# Reading the interface of a minibinder against an Acidiplasma HxlR-type protein

The starting design is a helical minibinder of 94 residues that lays its first and third helices against an HTH hxlR-type domain-containing protein from Acidiplasma.

Target sequence: MESDKRFQELINQINGKWDLIIVNMLKTGEFHFNELLKNINGITPKALSDSLKKLLAHGIIQKDIKNINPVNIVYKLTEKGNALINPINSLVNWQIQCDKKR

Starting design: SEAQKQLDSFFQEEARLLDKLMKKLEKLDPKKRKLVKKVRKKAEKIAKRFDDVKNGKVKGLSDEEKEDQMTYLIEELLLLIWIIQQEIEKAENQ

Predicted complex (target, then binder):
Amino acid sequence: MESDKRFQELINQINGKWDLIIVNMLKTGEFHFNELLKNINGITPKALSDSLKKLLAHGIIQKDIKNINPVNIVYKLTEKGNALINPINSLVNWQIQCDKKR
Amino acid sequence: SEAQKQLDSFFQEEARLLDKLMKKLEKLDPKKRKLVKKVRKKAEKIAKRFDDVKNGKVKGLSDEEKEDQMTYLIEELLLLIWIIQQEIEKAENQ
């Protein structure tokens, strides 16, 4: 009962197609909106914006305003967001184990 | 190009959002009218530049360079949206 509620809360934060892809990309550092748009194959500006708003609202990422003139805004992981990297790696390892063909 | 159409559609959508938010802030906190006026002027300049790039009035740009400039102008617009949203949040918490 409590574990089911916790799982639903987790899914509500990261169930979008692009949510974990963005988190995983941000593990290497901070990125501008246009860098995320260019480097995530197939994402649209609307999909990127929607996912960023969701991740911001759940405290997984933060917006860092480096400069206003010229505009220099980046997105980066919070401590909460960084804590997602090991779970993501575990999911990748699970997928690799299931696809063992070597 | 399809990428330019997607950028244009997104820019127009966010520009409409900014206009809505500016009107909201003017109603919530009339003391911010001067700030809203400055943001509106900057948004108008951003929109004109975006239109010039989109319509090929900036000479010598490849399609990739047009997309880069359009995306940078989107970032400028998103900053203005953020600024207005922060002021709305302040006004609602007072």

On the binder's first helix, Phe10 rests against target Phe33, Pro45, Lys46 and Ser49, while Glu13 forms a salt bridge with target Lys46. On the third helix, Asp68 pairs with target Lys38, Thr71 touches target Asn34, and Glu75 hydrogen-bonds to the backbone of target Phe33 and Asn34. Binder Glu75 and Leu78 both lie against that phenylalanine. Binder Glu76 meets target Val71, Leu79 covers target Ile68, Val71 and Ile73, and Trp82 leans on target Lys63 and Ile65.

Every structure and outcome here is a computed prediction, not a laboratory measurement. Each mutant is made from the best design so far and compared with it.

## 1. p.Asp63Lys

This change reverses a charge on the binder's third helix, where Asp63 has no lasting contact with the target. Predicted binding holds steady, and the starting design stays. The lysine finds no regular partner either, which probably explains the indifference.

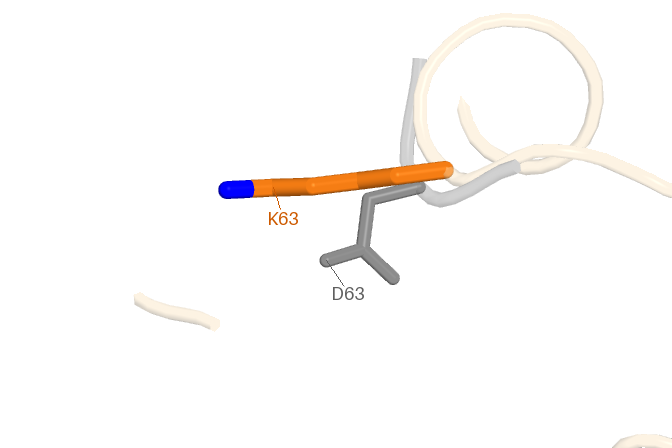
Close-up of p.Asp63Lys, with the old side chain gray and the new one orange; target residues, blue when present, are too distant to be drawn. In every panel, a dashed line is a polar contact in that particular model; the text follows the consensus of the predictions, so the two can differ.

## 2. p.Ile74Phe

Binder Ile74, on the third helix, only grazes target Phe33 and is replaced by a larger aromatic residue. Predicted affinity turns out lower, so isoleucine stays. The mutant cannot be placed reliably on the target. The ring may crowd its neighbours, but there are no dependable contacts to confirm this.

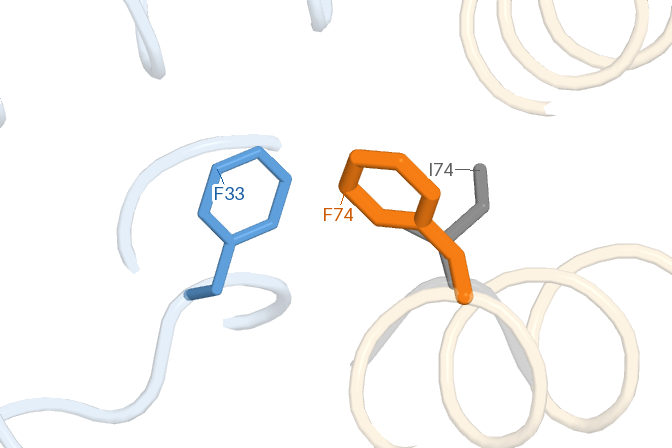
Close-up of p.Ile74Phe with target Phe33.

## 3. p.Leu78Met

Binder Leu78 sits a helical turn further along, against target Phe33. With methionine there, the binder is predicted to bind more tightly, and the change is carried forward. Met78 keeps the contact with target Phe33, and binder Gln6 now meets target Pro45. An unbranched, flexible chain with a polarizable sulfur may fit the aromatic ring better than leucine does.

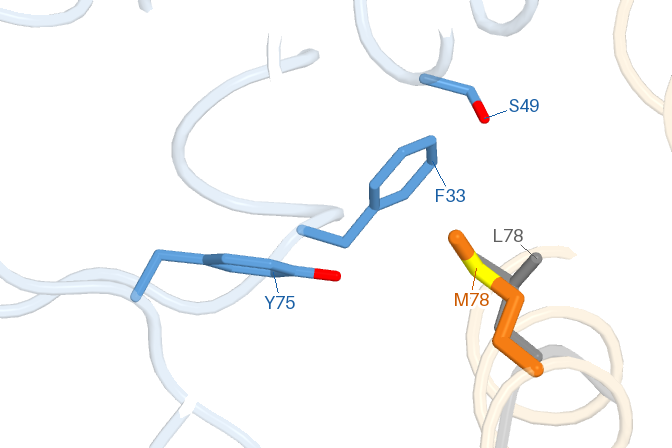
Close-up of p.Leu78Met with target Phe33, Ser49 and Tyr75.

## 4. p.Glu75Lys

Binder Glu75 lies against target Phe33 and hydrogen-bonds to the backbone of target Asn34. When lysine is tried, modelled binding drops sharply, and the change is discarded. No trustworthy arrangement of the complex emerges. A carboxylate can accept a hydrogen bond from a backbone NH, whereas lysine's ammonium group cannot, so the mutant probably loses an anchor.

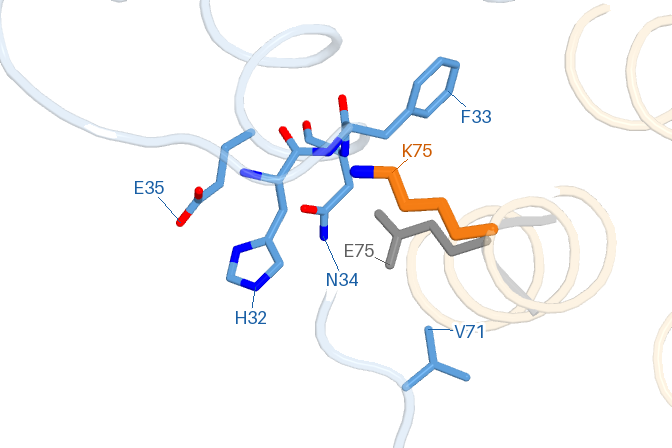
Close-up of p.Glu75Lys, laid onto the earlier design's pose, with target His32, Phe33, Asn34, Glu35 and Val71.

## 5. p.Asp63Lys

This charge reversal returns, now alongside Met78, with binder Asp63 still making no consistent target contact. The result is parity in predicted affinity, and the change is not kept. The new lysine again has no partner. Neighbouring binder Glu64 gains a salt bridge with target Lys38, a reminder that an added contact need not improve a design.

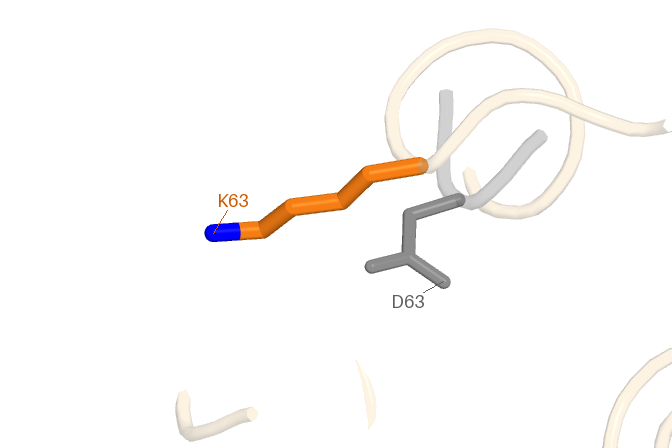
Close-up of p.Asp63Lys, with no target residue near enough to draw.

## 6. p.Leu79Tyr

Binder Leu79 nestles among target Ile65, Ile68 and Ile73, a hydrophobic patch formed by strands and a loop. With tyrosine, computed binding comes out weaker than for the best design so far, so leucine remains. Tyr79 reaches the same residues plus target Val71, but binder Tyr72 stops packing against that valine. The bulkier, more polar ring may suit the patch less well and displace a useful neighbour.

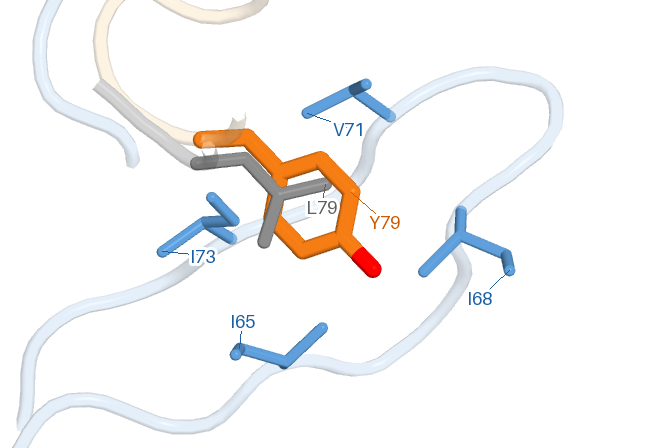
Close-up of p.Leu79Tyr with target Ile65, Ile68, Val71 and Ile73.

## 7. p.Tyr72Gly

Binder Tyr72, on the third helix, rests on target Val71 and hydrogen-bonds to its backbone. With glycine, predicted binding deteriorates, and tyrosine is retained. Gly72 has no lasting contact, and although binder Leu79 picks up target Val71, this does not compensate. Losing the grip on the target loop is the likely cost, and glycine may also loosen the helix.

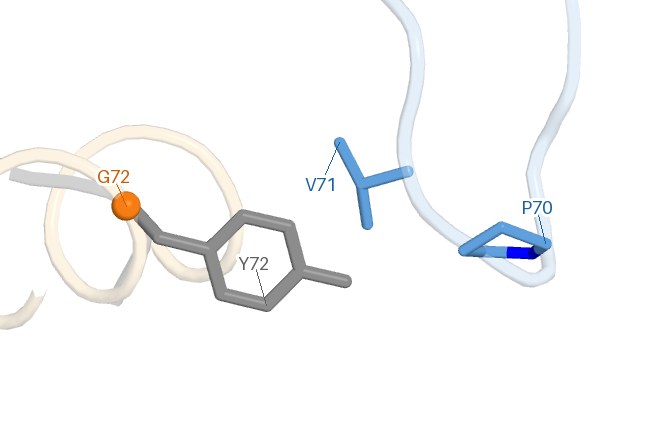
Close-up of p.Tyr72Gly with target Pro70 and Val71.

## 8. p.Glu13Lys

On the first helix, binder Glu13 lies along target Lys46 and forms a salt bridge with it. Computed affinity after the charge reversal turns out lower, so glutamate stays. Lys13 merely brushes target Lys46. The simplest reading is that an attractive pair has become a repulsive one.

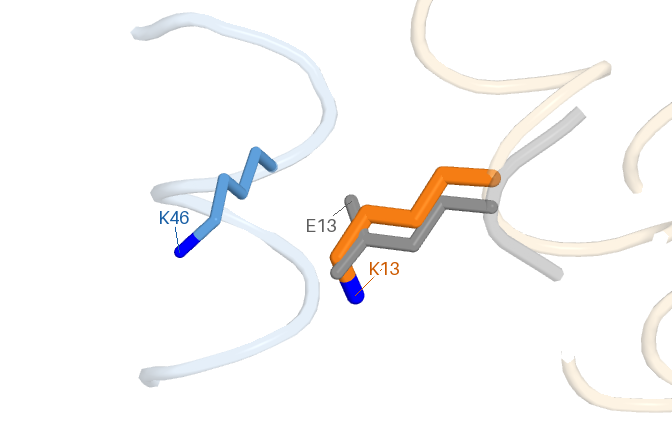
Close-up of p.Glu13Lys with target Lys46.

## 9. p.Glu14Lys

The adjacent binder residue, Glu14, makes only glancing contact with target Lys53. With lysine, the binder is expected to bind less tightly, and the change is set aside. Lys14 skims target Ser49, and binder Glu64 gains a salt bridge with target Lys38. However, binder Gln6 and Glu13 lose their packing against target Pro45 and Lys46, respectively. Positive charge facing this lysine-rich target helix may nudge the binder's first helix away.

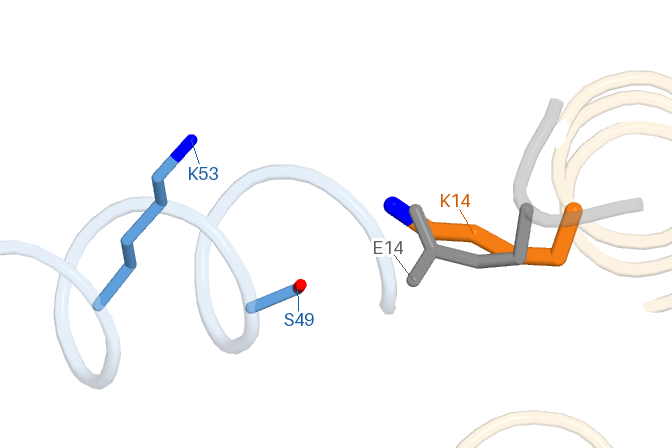
Close-up of p.Glu14Lys with target Ser49 and Lys53.

## 10. p.Trp82Thr

Binder Trp82, on the third helix, leans on target Ile65 in the best design so far. When the much smaller threonine is tried, modelled binding rises, and the change joins Met78. Thr82 gives up that packing and hydrogen-bonds to target Lys63. At this edge of the hydrophobic patch, a compact hydroxyl-bearing residue seems a better match than a large ring, though relief of crowding could also contribute.

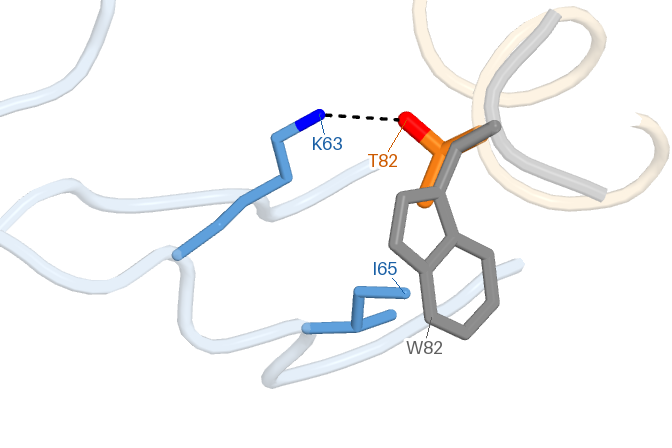
Close-up of p.Trp82Thr with target Lys63 and Ile65.

## 11. p.Glu44Lys

Binder Glu44 belongs to the second helix and has no regular target partner. The lysine mutant is on a par in predicted affinity and is not adopted. Lys44 also stays out of the interface, so its charge probably matters little.

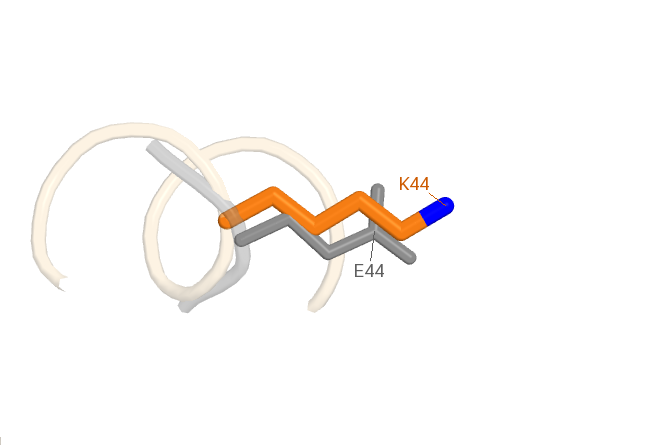
Close-up of p.Glu44Lys, with no target residue within drawing range.

## 12. p.Leu79Arg

Binder Leu79, still against target Ile65, Ile68 and Ile73, now becomes arginine. Predicted binding comes out far weaker, and leucine is kept. The mutant finds no convincing position on the target. Burying a charge among isoleucines is probably costly. Together with the milder setback from tyrosine, this suggests a site that prefers a nonpolar side chain of moderate size.

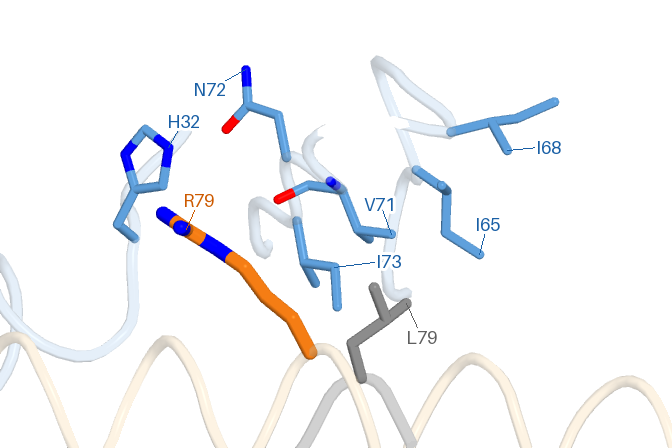
Close-up of p.Leu79Arg with target His32, Ile65, Ile68, Val71, Asn72 and Ile73.

## 13. p.Leu73His

Binder Leu73 is on the third helix but makes no sustained contact with the target. With histidine, predicted binding improves, and the change is carried forward with Met78 and Thr82. His73 does not engage the target either. Elsewhere, binder Leu7 meets target Pro45, Asp68 hydrogen-bonds to target Asn34, and Thr71 reaches target Phe33. The helices may settle differently, but the histidine's own contacts do not explain the gain.

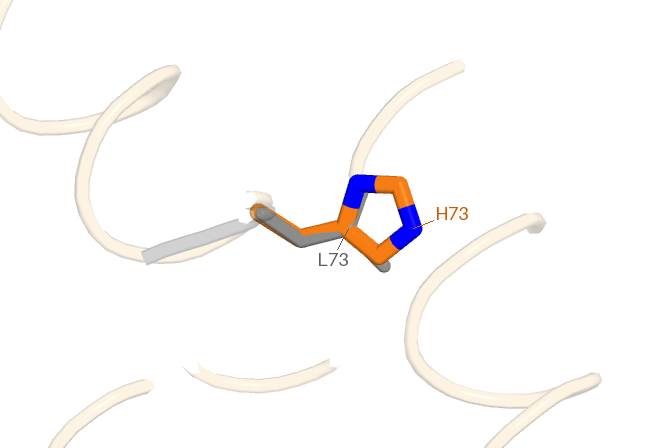
Close-up of p.Leu73His, with no target residue close enough to appear.

## 14. p.Lys5Arg

Binder Lys5, near the start of the first helix, has no stable target contact. Predicted affinity with arginine turns out essentially unchanged, so lysine stays. Arg5 keeps the positive charge and likewise finds no partner, presumably leaving the interface much as it is.

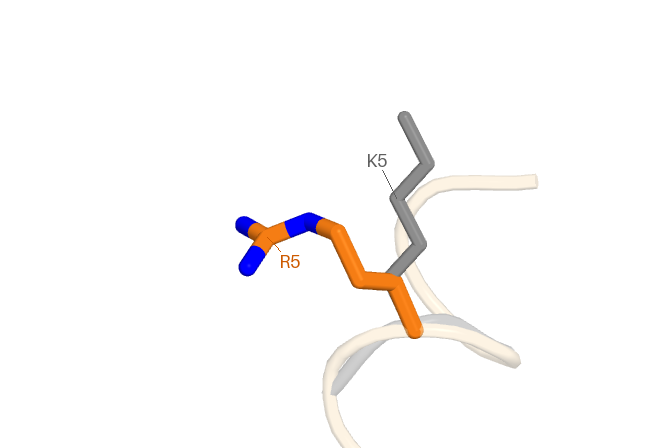
Close-up of p.Lys5Arg, with the target too distant to be drawn.

## 15. p.Thr71Ile

Binder Thr71 fits against target Phe33 and Asn34. With the larger, nonpolar isoleucine, the binder is predicted to hold the target less tightly, and threonine remains. Ile71 touches target Asn34 and Leu37 but leaves Phe33. Hydrogen bonds from binder Asp68 to target Asn34 and from binder Glu75 to target His32 also disappear. The added bulk probably disturbs this closely fitted polar network.

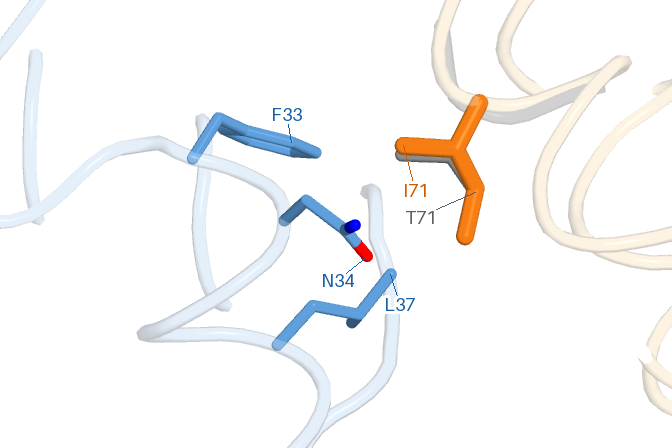
Close-up of p.Thr71Ile with target Phe33, Asn34 and Leu37.

## 16. p.Leu17Tyr

Binder Leu17, on the first helix, only just reaches target Lys53. When tyrosine is tried, modelled binding holds steady, and the change is left behind. Tyr17 makes no persistent contact, suggesting that the leucine's light touch contributes little.

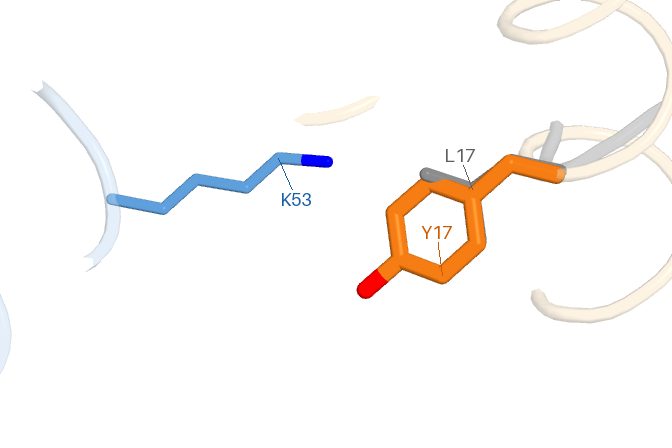
Close-up of p.Leu17Tyr with target Lys53.

## 17. p.Glu76Asp

Binder Glu76 lies against target Val71, and aspartate keeps its charge while shortening it by one methylene. The mutant shows a large loss of predicted affinity, so glutamate stays. Asp76 still touches target Val71, and binder Glu75 gains a hydrogen bond to the backbone of target Phe33. However, binder Asp68 and Tyr72 lose their hydrogen bonds to target Asn34 and the Val71 backbone, and binder Thr71 leaves target Phe33. This seemingly conservative change may alter how the whole third helix sits.

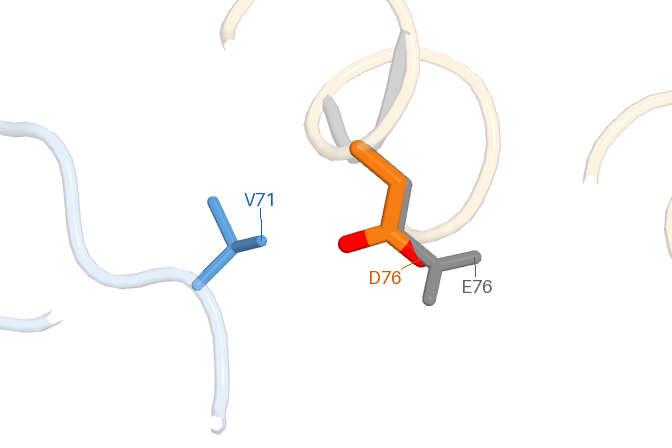
Close-up of p.Glu76Asp with target Val71.

## 18. p.Glu75Ala

Binder Glu75 now hydrogen-bonds to target His32 and the backbone of Asn34 while resting on Phe33. With alanine, computed binding comes out far weaker, and the change is rejected. Ala75 only grazes target Val71 and Ile73. Binder Asp68 loses its hydrogen bond to target Asn34, and binder Thr71 no longer packs against target Phe33. Since both alanine and lysine fare badly here, the likely cause is loss of the glutamate's interactions, beyond any penalty for positive charge.

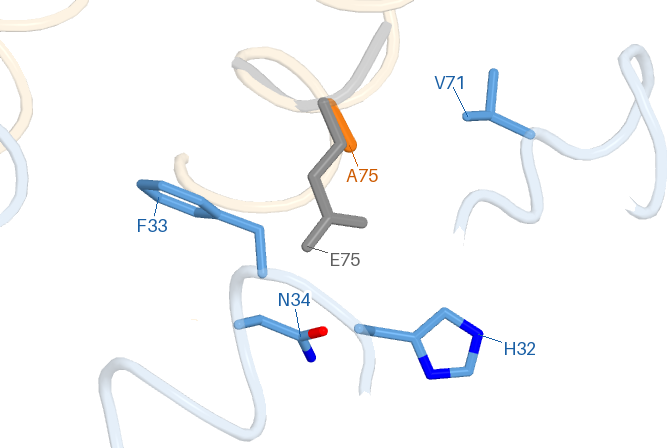
Close-up of p.Glu75Ala with target His32, Phe33, Asn34 and Val71.

## The resulting design and what the target favors

The best design overall carries p.Leu73His/p.Leu78Met/p.Trp82Thr. It is predicted to bind far better than the starting design, with a confidently modelled interface.

Final design: SEAQKQLDSFFQEEARLLDKLMKKLEKLDPKKRKLVKKVRKKAEKIAKRFDDVKNGKVKGLSDEEKEDQMTYHIEELMLLITIIQQEIEKAENQ

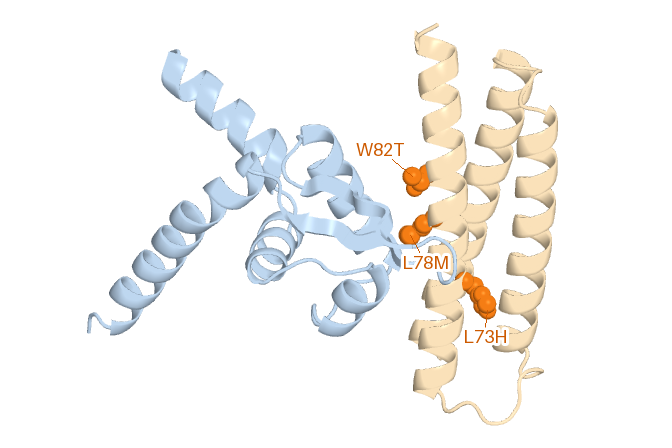
The whole final complex, with the target pale blue, the binder pale orange and the side chains that differ from the start as orange spheres.

The predictions favor a third helix anchored on target His32, Phe33 and Asn34. Binder position 75 calls for glutamate to accept hydrogen bonds, supported by a small threonine at 71 and a flexible methionine at 78. Against the target's strands and loop, the preferred binder residues are an aliphatic leucine at 79, a tyrosine at 72 that both packs and hydrogen-bonds, a full-length glutamate at 76 and a small polar threonine at 82. Histidine at binder position 73 helps, apparently indirectly.

On the first helix, the predictions favor glutamates at 13 and 14, facing target Lys46 and Lys53. Binder Phe10 and Asp68 contact the target in both the starting and final designs, although no mutant tests them. The changes at binder positions 5, 17, 44 and 63 make little difference.

For predicted affinity, the things to avoid in the binder are replacing Glu75, shortening Glu76, stripping the side chain from Tyr72, placing positive charge at 13, 14 or 79, and adding bulk at 71, 74 or 79.